Substitutions in a minibinder against a Pseudorhodoferax response regulator receiver domain

The target was a response regulator receiver domain-containing protein from Pseudorhodoferax.

Target sequence: MPYRTFLVEDDPLIRRQMTAMLEEVAGAQIVGIAETEEAAIEAMARIEWDVAVVDLQLRIGSGIGVARAFSERDSSQRLYVVTNHATSEVCECCRALKVDNVFDKLTELDALLDALVSKA

Starting minibinder: MSEEVRRRRAEADRLLRRIRRLRRAGKITKEDVKQLSIMIVIIASLEKDYPELEEEIYEIFDRLWRARARAERRLQ

Predicted complex (target, then binder):
């Protein structure tokens, strides 16, 4: 079964291309998309999702805020942060918020895609 | 800064040259389309760090996007 995947990304070009990549390469089922921290928190609380892919850099709010809001979640839910700036400080902060992994958008998209490929 | 965009442009150019060679030889695979999709997201993502280089970024993006479309047609 494909993972029900929620995407948090505010840049329209990145959002469109990330969606296409996640669906076409990883076979993800995109069940929701949000552009702001607040909209993401509201939608993710209502929608059933298996994986969230959350951009750290948002024009309004922050992906950190989204990760914090869902640091306590069902054990079947995984939250991944994506960022251009996966520094050790960012990774440590995300680990403290129980983020399942941080992927560098510039060097680790292969790893993100592998994590989203459904295993039978 | 601009070194990052320059580096990513060079990577995109190398990928585009390899893809063109593979396409002409009839050897495009799903892995090649995957690599184009990844590079497209990488290039698009530079907009968050380098908004002042929008034109340069879109130029590279457009070349990659067109190459992916062409490569996808060769998968048949």

All structures and binding effects described here were computed, and none was measured.

Trial 1 combined V33Y and D49Y in binder helix 2. Val33 had no persistent target contact, while Asp49 hydrogen-bonded to target Asn84 and His85. The variant outperformed the start in silico and became the current lead. Tyr33 rested on target Val25, and Tyr49 on target Gln57 and Asn84. The larger rings probably buried more surface, though their contributions were not separated.

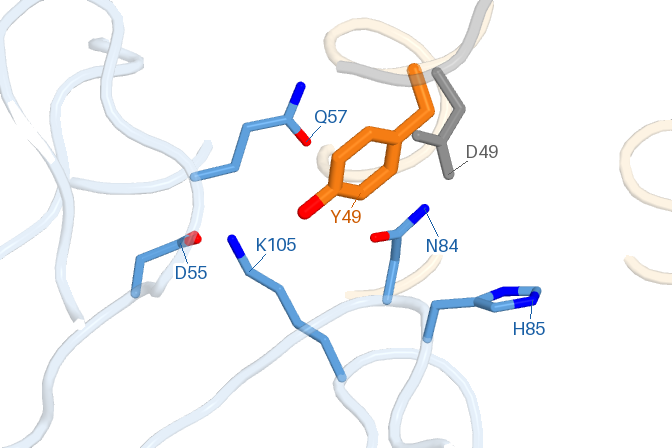
D49Y, with the old side chain gray, the new one orange, and target residues including Gln57, Asn84 and His85 blue. Each close-up shows one of several predicted models, with close polar atoms joined by dashes; the text follows the consensus of the predictions, so the two can differ.

Trial 2 made A44Q, where alanine lay against target Leu13 and Ile14. Predicted affinity decreased sharply. No reliable binding pose emerged, suggesting that this hydrophobic patch had little room for a longer, polar side chain.

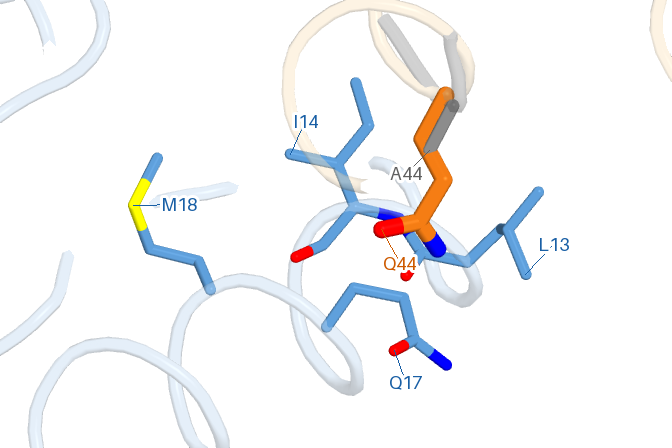
A44Q overlaid on the earlier pose, with target Leu13, Ile14, Gln17 and Met18.

Trial 3 introduced E4W, I38T and Y58L. Glu4 touched target Leu106, Ile38 sat against target Leu109, Asp110 and Leu113, and Tyr58 grazed target Leu13. The variant scored far below the current lead and could not be placed with confidence. Lost hydrophobic packing at binder position 38 was one possible cause.

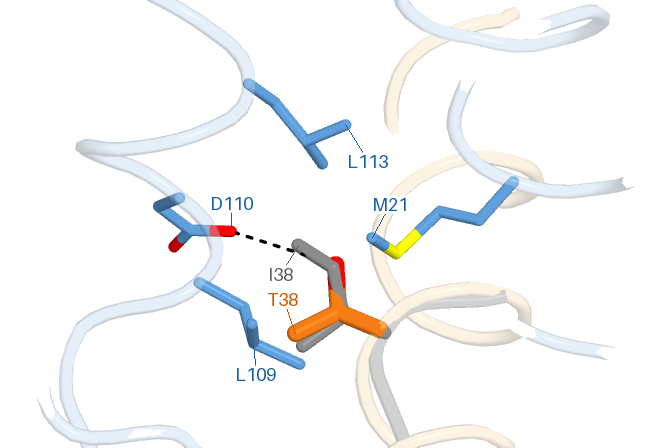
I38T with target Met21, Leu109, Asp110 and Leu113.

Trial 4 joined I38E, A44I and S45K, at sites facing target Leu109, Ile14 and Lys105, respectively. The set was predicted to be severely damaging, and its pose was uncertain. Glutamate near target Asp110, crowding at target Ile14 and lysine near target Lys105 could each have contributed.

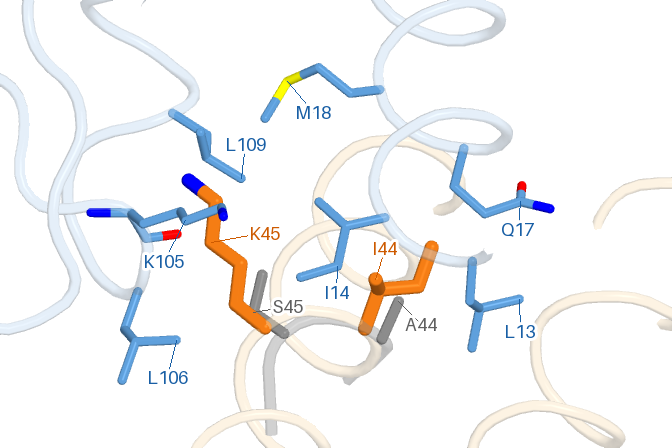
A44I and S45K overlaid on the earlier pose, with target Leu13, Ile14 and Lys105.

Trial 5 tested I40F, V41I and I42Q. Ile40 contacted target Gln17, Val41 nestled among target Gln17, Met18, Met21 and Leu109, and Ile42 met target Leu106. The variant was expected to be a much weaker binder. No dependable complex was modelled, perhaps because added bulk and polarity disturbed a closely fitted hydrophobic face.

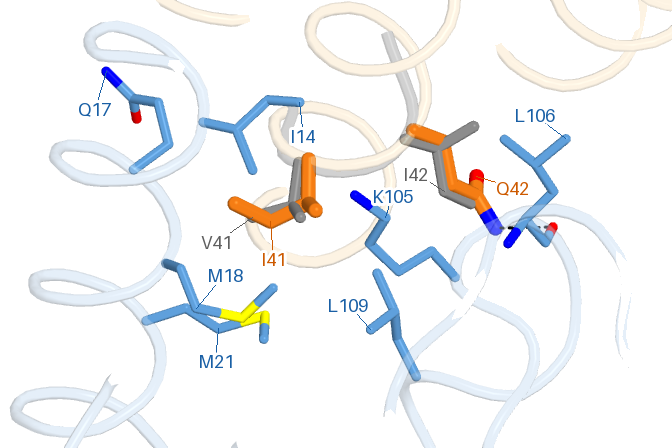
V41I and I42Q with target Met18, Met21, Leu106 and Leu109.

In trial 6, E47P replaced a glutamate close to the similarly charged target Asp11. Predicted affinity decreased. Pro47 made no lasting contact, and binder Glu4 and Leu46 left target Leu106. Proline's tendency to distort helices may have outweighed any relief of repulsion.

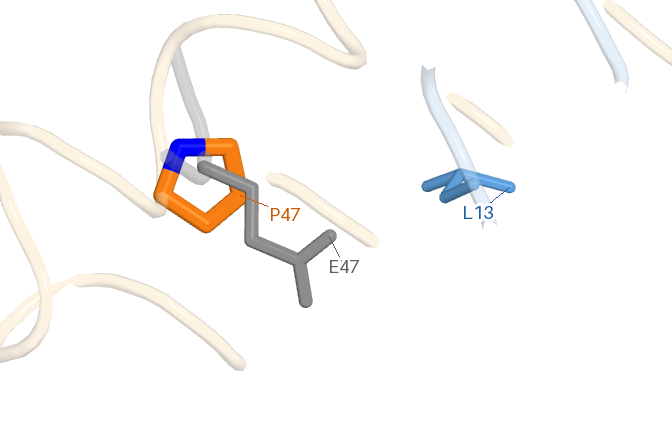
E47P with target Leu13.

Trial 7 made V41E, changing the valine enclosed by target Gln17, Met18, Met21 and Leu109. The variant greatly underperformed in silico and had no trustworthy pose. Burying a carboxylate among mostly nonpolar side chains was the likely cost.

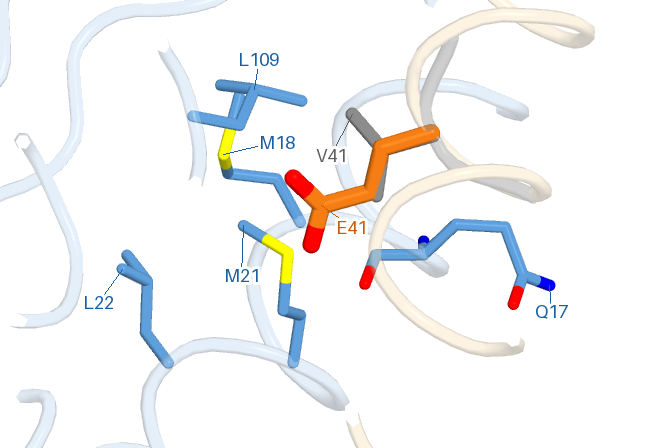
V41E overlaid on the earlier pose, with target Met18, Met21 and Leu109.

Trial 8 made E11R at a helix 1 position without persistent target contact. It scored above the current lead and was carried forward. Arg11 also found no steady partner, and binder Leu46 lost its packing against target Leu106, so the contacts did not explain the gain.

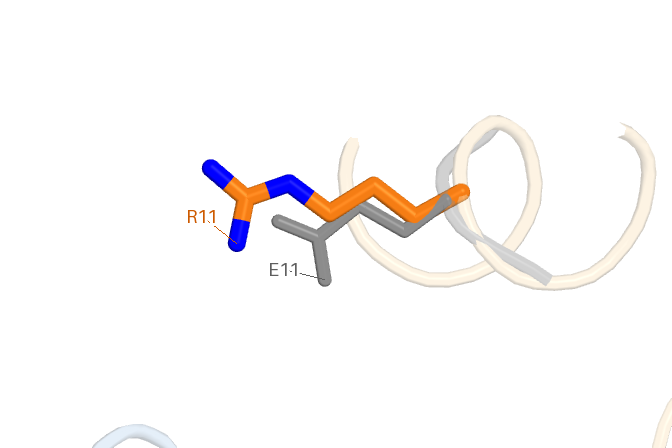
E11R, with no target residue near enough to be drawn.

Trial 9 introduced I42K where isoleucine leaned on target Leu106. The substitution was predicted to be highly damaging. Lys42 still touched that leucine and added a hydrogen bond to its backbone, which presumably did not repay the cost of partly burying a charge.

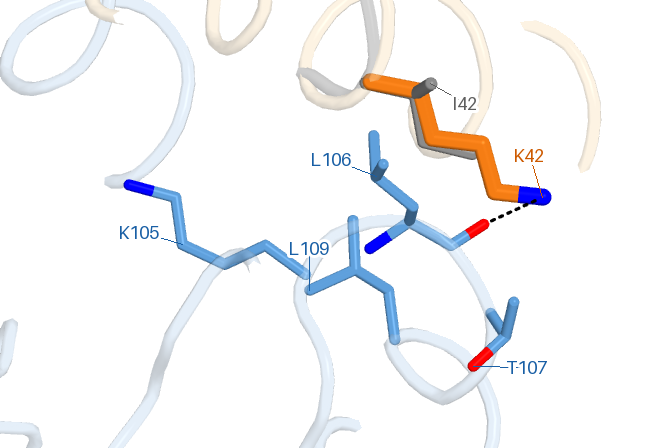
I42K with target Lys105, Leu106, Thr107 and Leu109.

Trial 10 made S37L, at a serine touching target Met21. The variant scored far below the current lead. Leu37 kept that contact, but binder Tyr33 left target Val25, binder Phe61 left target Leu13 and Gln17, and helix 1 gained contacts with target Leu13. In this background, the extra bulk may have changed how the helices sat.

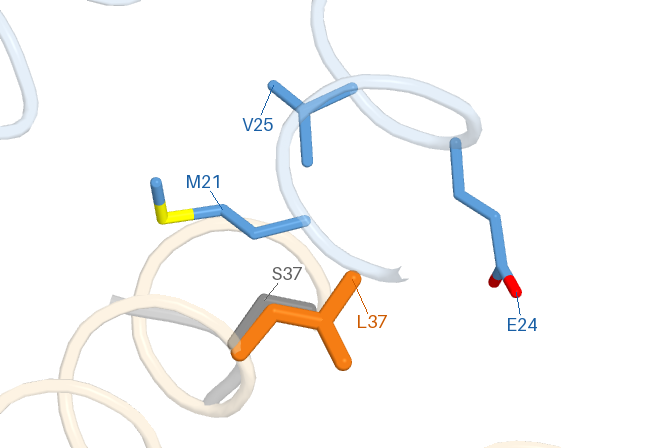
S37L with target Met21, Glu24 and Val25.

Trial 11 combined L16F, A44S and S45N. Leu16 had no steady partner, Ala44 met target Leu13 and Ile14, and Ser45 brushed target Ile14, Lys105 and Leu106. Predicted affinity decreased greatly. In a shifted pose, Phe16 reached target Gln17 and Ala20, while Ser44 and Asn45 hydrogen-bonded to target Gln17 and Lys105, respectively. Binder Lys48, however, lost salt bridges to target Glu9 and Asp55, which probably mattered more.

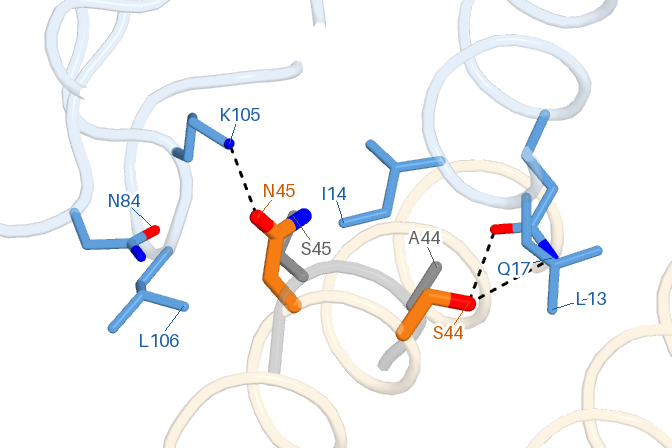
S45N and A44S with target Leu13, Ile14, Gln17 and Lys105.

Trial 12 tested R8G, F61Y and R68E. Arg8 hydrogen-bonded to the backbone of target Leu106, Phe61 covered target Leu13 and Gln17, and Arg68 hydrogen-bonded to that glutamine. The variant underperformed in silico. Gly8 and Glu68 made no stable contacts, and Tyr61 only skimmed target Leu13. New salt bridges from helix 1 apparently did not compensate.

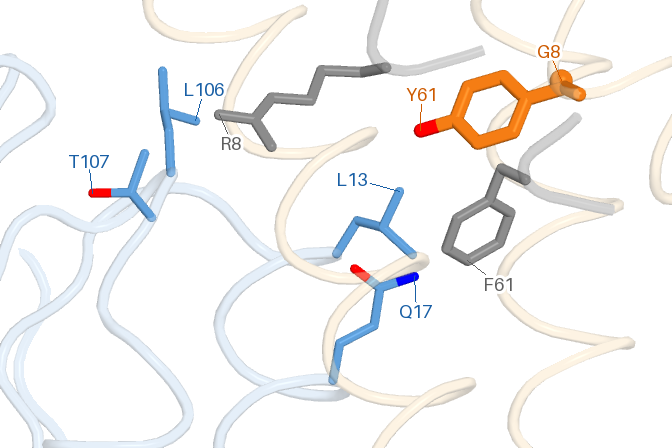
F61Y and R8G with target Leu13, Gln17, Leu106 and Thr107.

Trial 13 paired L16F, at a site lacking steady contact, with I42K, at the isoleucine on target Leu106. A much weaker binder was expected. Phe16 reached target Arg16, Gln17 and Ala20, and Lys42 stayed on target Leu106, but binder Phe61 lost its packing. Given trial 9, the lysine could have accounted for the decline.

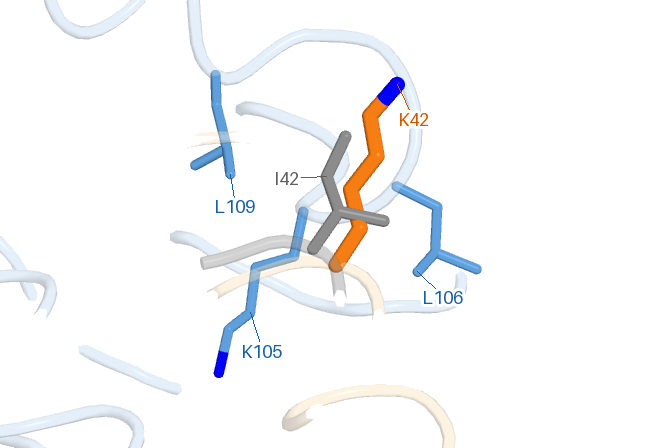
I42K with target Lys105, Leu106 and Leu109.

Trial 14 made Y33D, A44S and Y49M. Tyr33 lay on target Glu24 and Val25, Ala44 on target Leu13 and Ile14, and Tyr49 on target Gln57 and Asn84. The variant scored far below the current lead, with its pose unresolved. Losing both rings, placing aspartate near target Glu24 and making binder position 44 polar were all plausible liabilities.

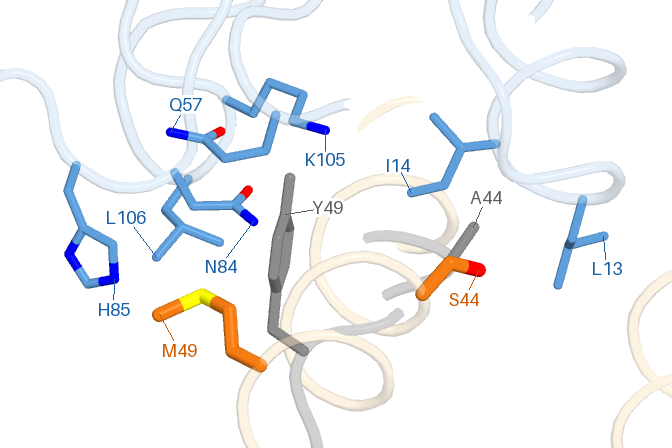
Y49M and A44S with target Leu13, Ile14, Gln57 and Asn84.

Trial 15 combined R8L and Y49R, replacing residues that hydrogen-bonded to the target's Leu106 backbone and Gln57, respectively. Predicted affinity decreased. Leu8 only grazed target Leu106, and Arg49 lightly touched target Asn84, His85 and Leu106. Lost hydrogen bonding and looser packing at either site may have been responsible.

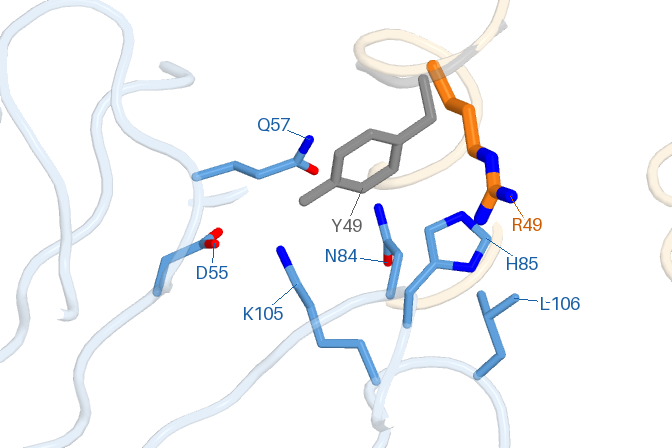
Y49R with target Gln57, Asn84, His85 and Leu106.

Trial 16 introduced S37L, E47L and D62R. Ser37 touched target Met21, Glu47 brushed target Leu13, and Asp62 had no regular partner. The variant outperformed the current lead in silico and replaced it. Leu37 covered target Met21 and Val25, Leu47 settled on target Leu13, and Arg62 made no steady contact. Binder Asp13 gained a salt bridge to target Arg16, although binder Tyr33 and Tyr49 lost packing. Since S37L alone had scored poorly, its effect seemed to depend on its companions, perhaps on the nonpolar Leu47 replacing an acid near target Asp11.

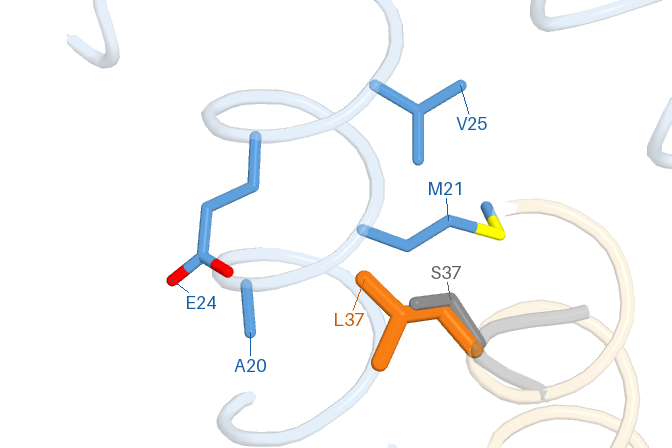
S37L with target Ala20, Met21, Glu24 and Val25.

Trial 17 tested R8Q and V41L. Arg8 by then only grazed target Leu13, while Val41 remained among target Gln17, Met18, Met21 and Leu109. The pair was predicted to be damaging. Gln8 brushed target Leu106 and Leu41 additionally reached target Ile14, but helix 1 lost contacts with target Pro12, Arg16 and Gln17 while gaining others at target Leu106. Either substitution could have reseated the binder.

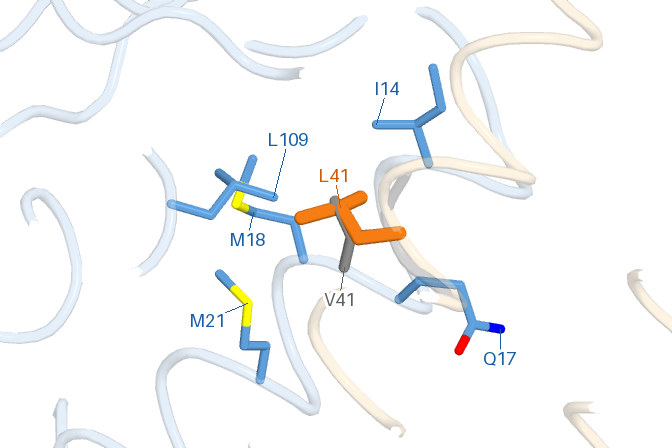
V41L with target Ile14, Gln17, Met18, Met21 and Leu109.

Trial 18 made R20E and K34M. Arg20 formed a salt bridge with target Glu24 while lying near target Arg16, and Lys34 stretched across target Val25 and Leu113. Predicted affinity decreased sharply. Glu20 had no lasting contact and Met34 retained only target Val25, so the lost salt bridge, the reduced packing or both probably contributed.

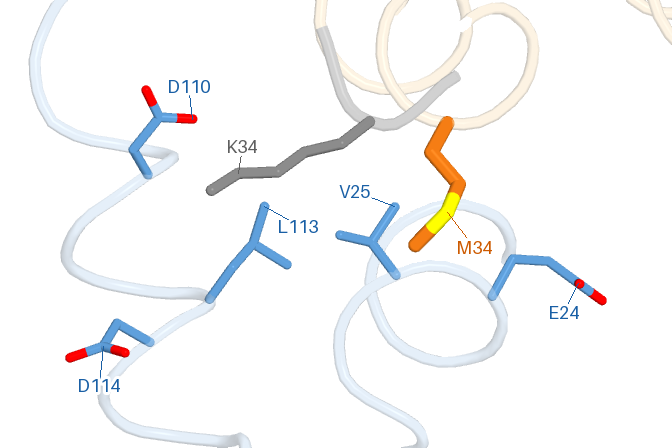
K34M with target Glu24, Val25, Asp110, Leu113 and Asp114.

The best design overall came from trial 16 and scored far above the start. It carried E11R, V33Y, S37L, E47L, D49Y and D62R, and its interface was predicted with confidence.

Final sequence: MSEEVRRRRARADRLLRRIRRLRRAGKITKEDYKQLLIMIVIIASLLKYYPELEEEIYEIFRRLWRARARAERRLQ

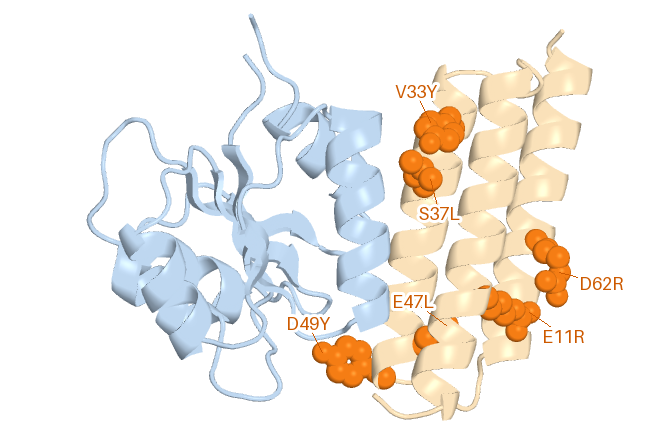
The final complex, with the target pale blue, the binder pale orange and side chains differing from the start as orange spheres.

Overall, the predictions favored a hydrophobic face on binder helix 2, with Ile38 against target Leu109 and Leu113, a compact Val41 among target Met18, Met21 and Leu109, Ile42 on target Leu106, and a small Ala44 over target Leu13 and Ile14. Around this face, the best design kept complementary charges: binder Lys48 with target Glu9, Asp10 and Asp55, binder Arg20 with target Glu24, and binder Asp13 with target Arg16, though none was tested alone. Tyrosines at binder positions 33 and 49 were favored as a pair, leucines at 37 and 47 as a set with Arg62, and arginine at 11 without an evident contact. The predictions argued against charge at binder positions 41 and 42, larger or polar residues at 44, proline at 47, and leucine at 37 on its own. Added contacts often failed to help when existing packing or salt bridges were lost.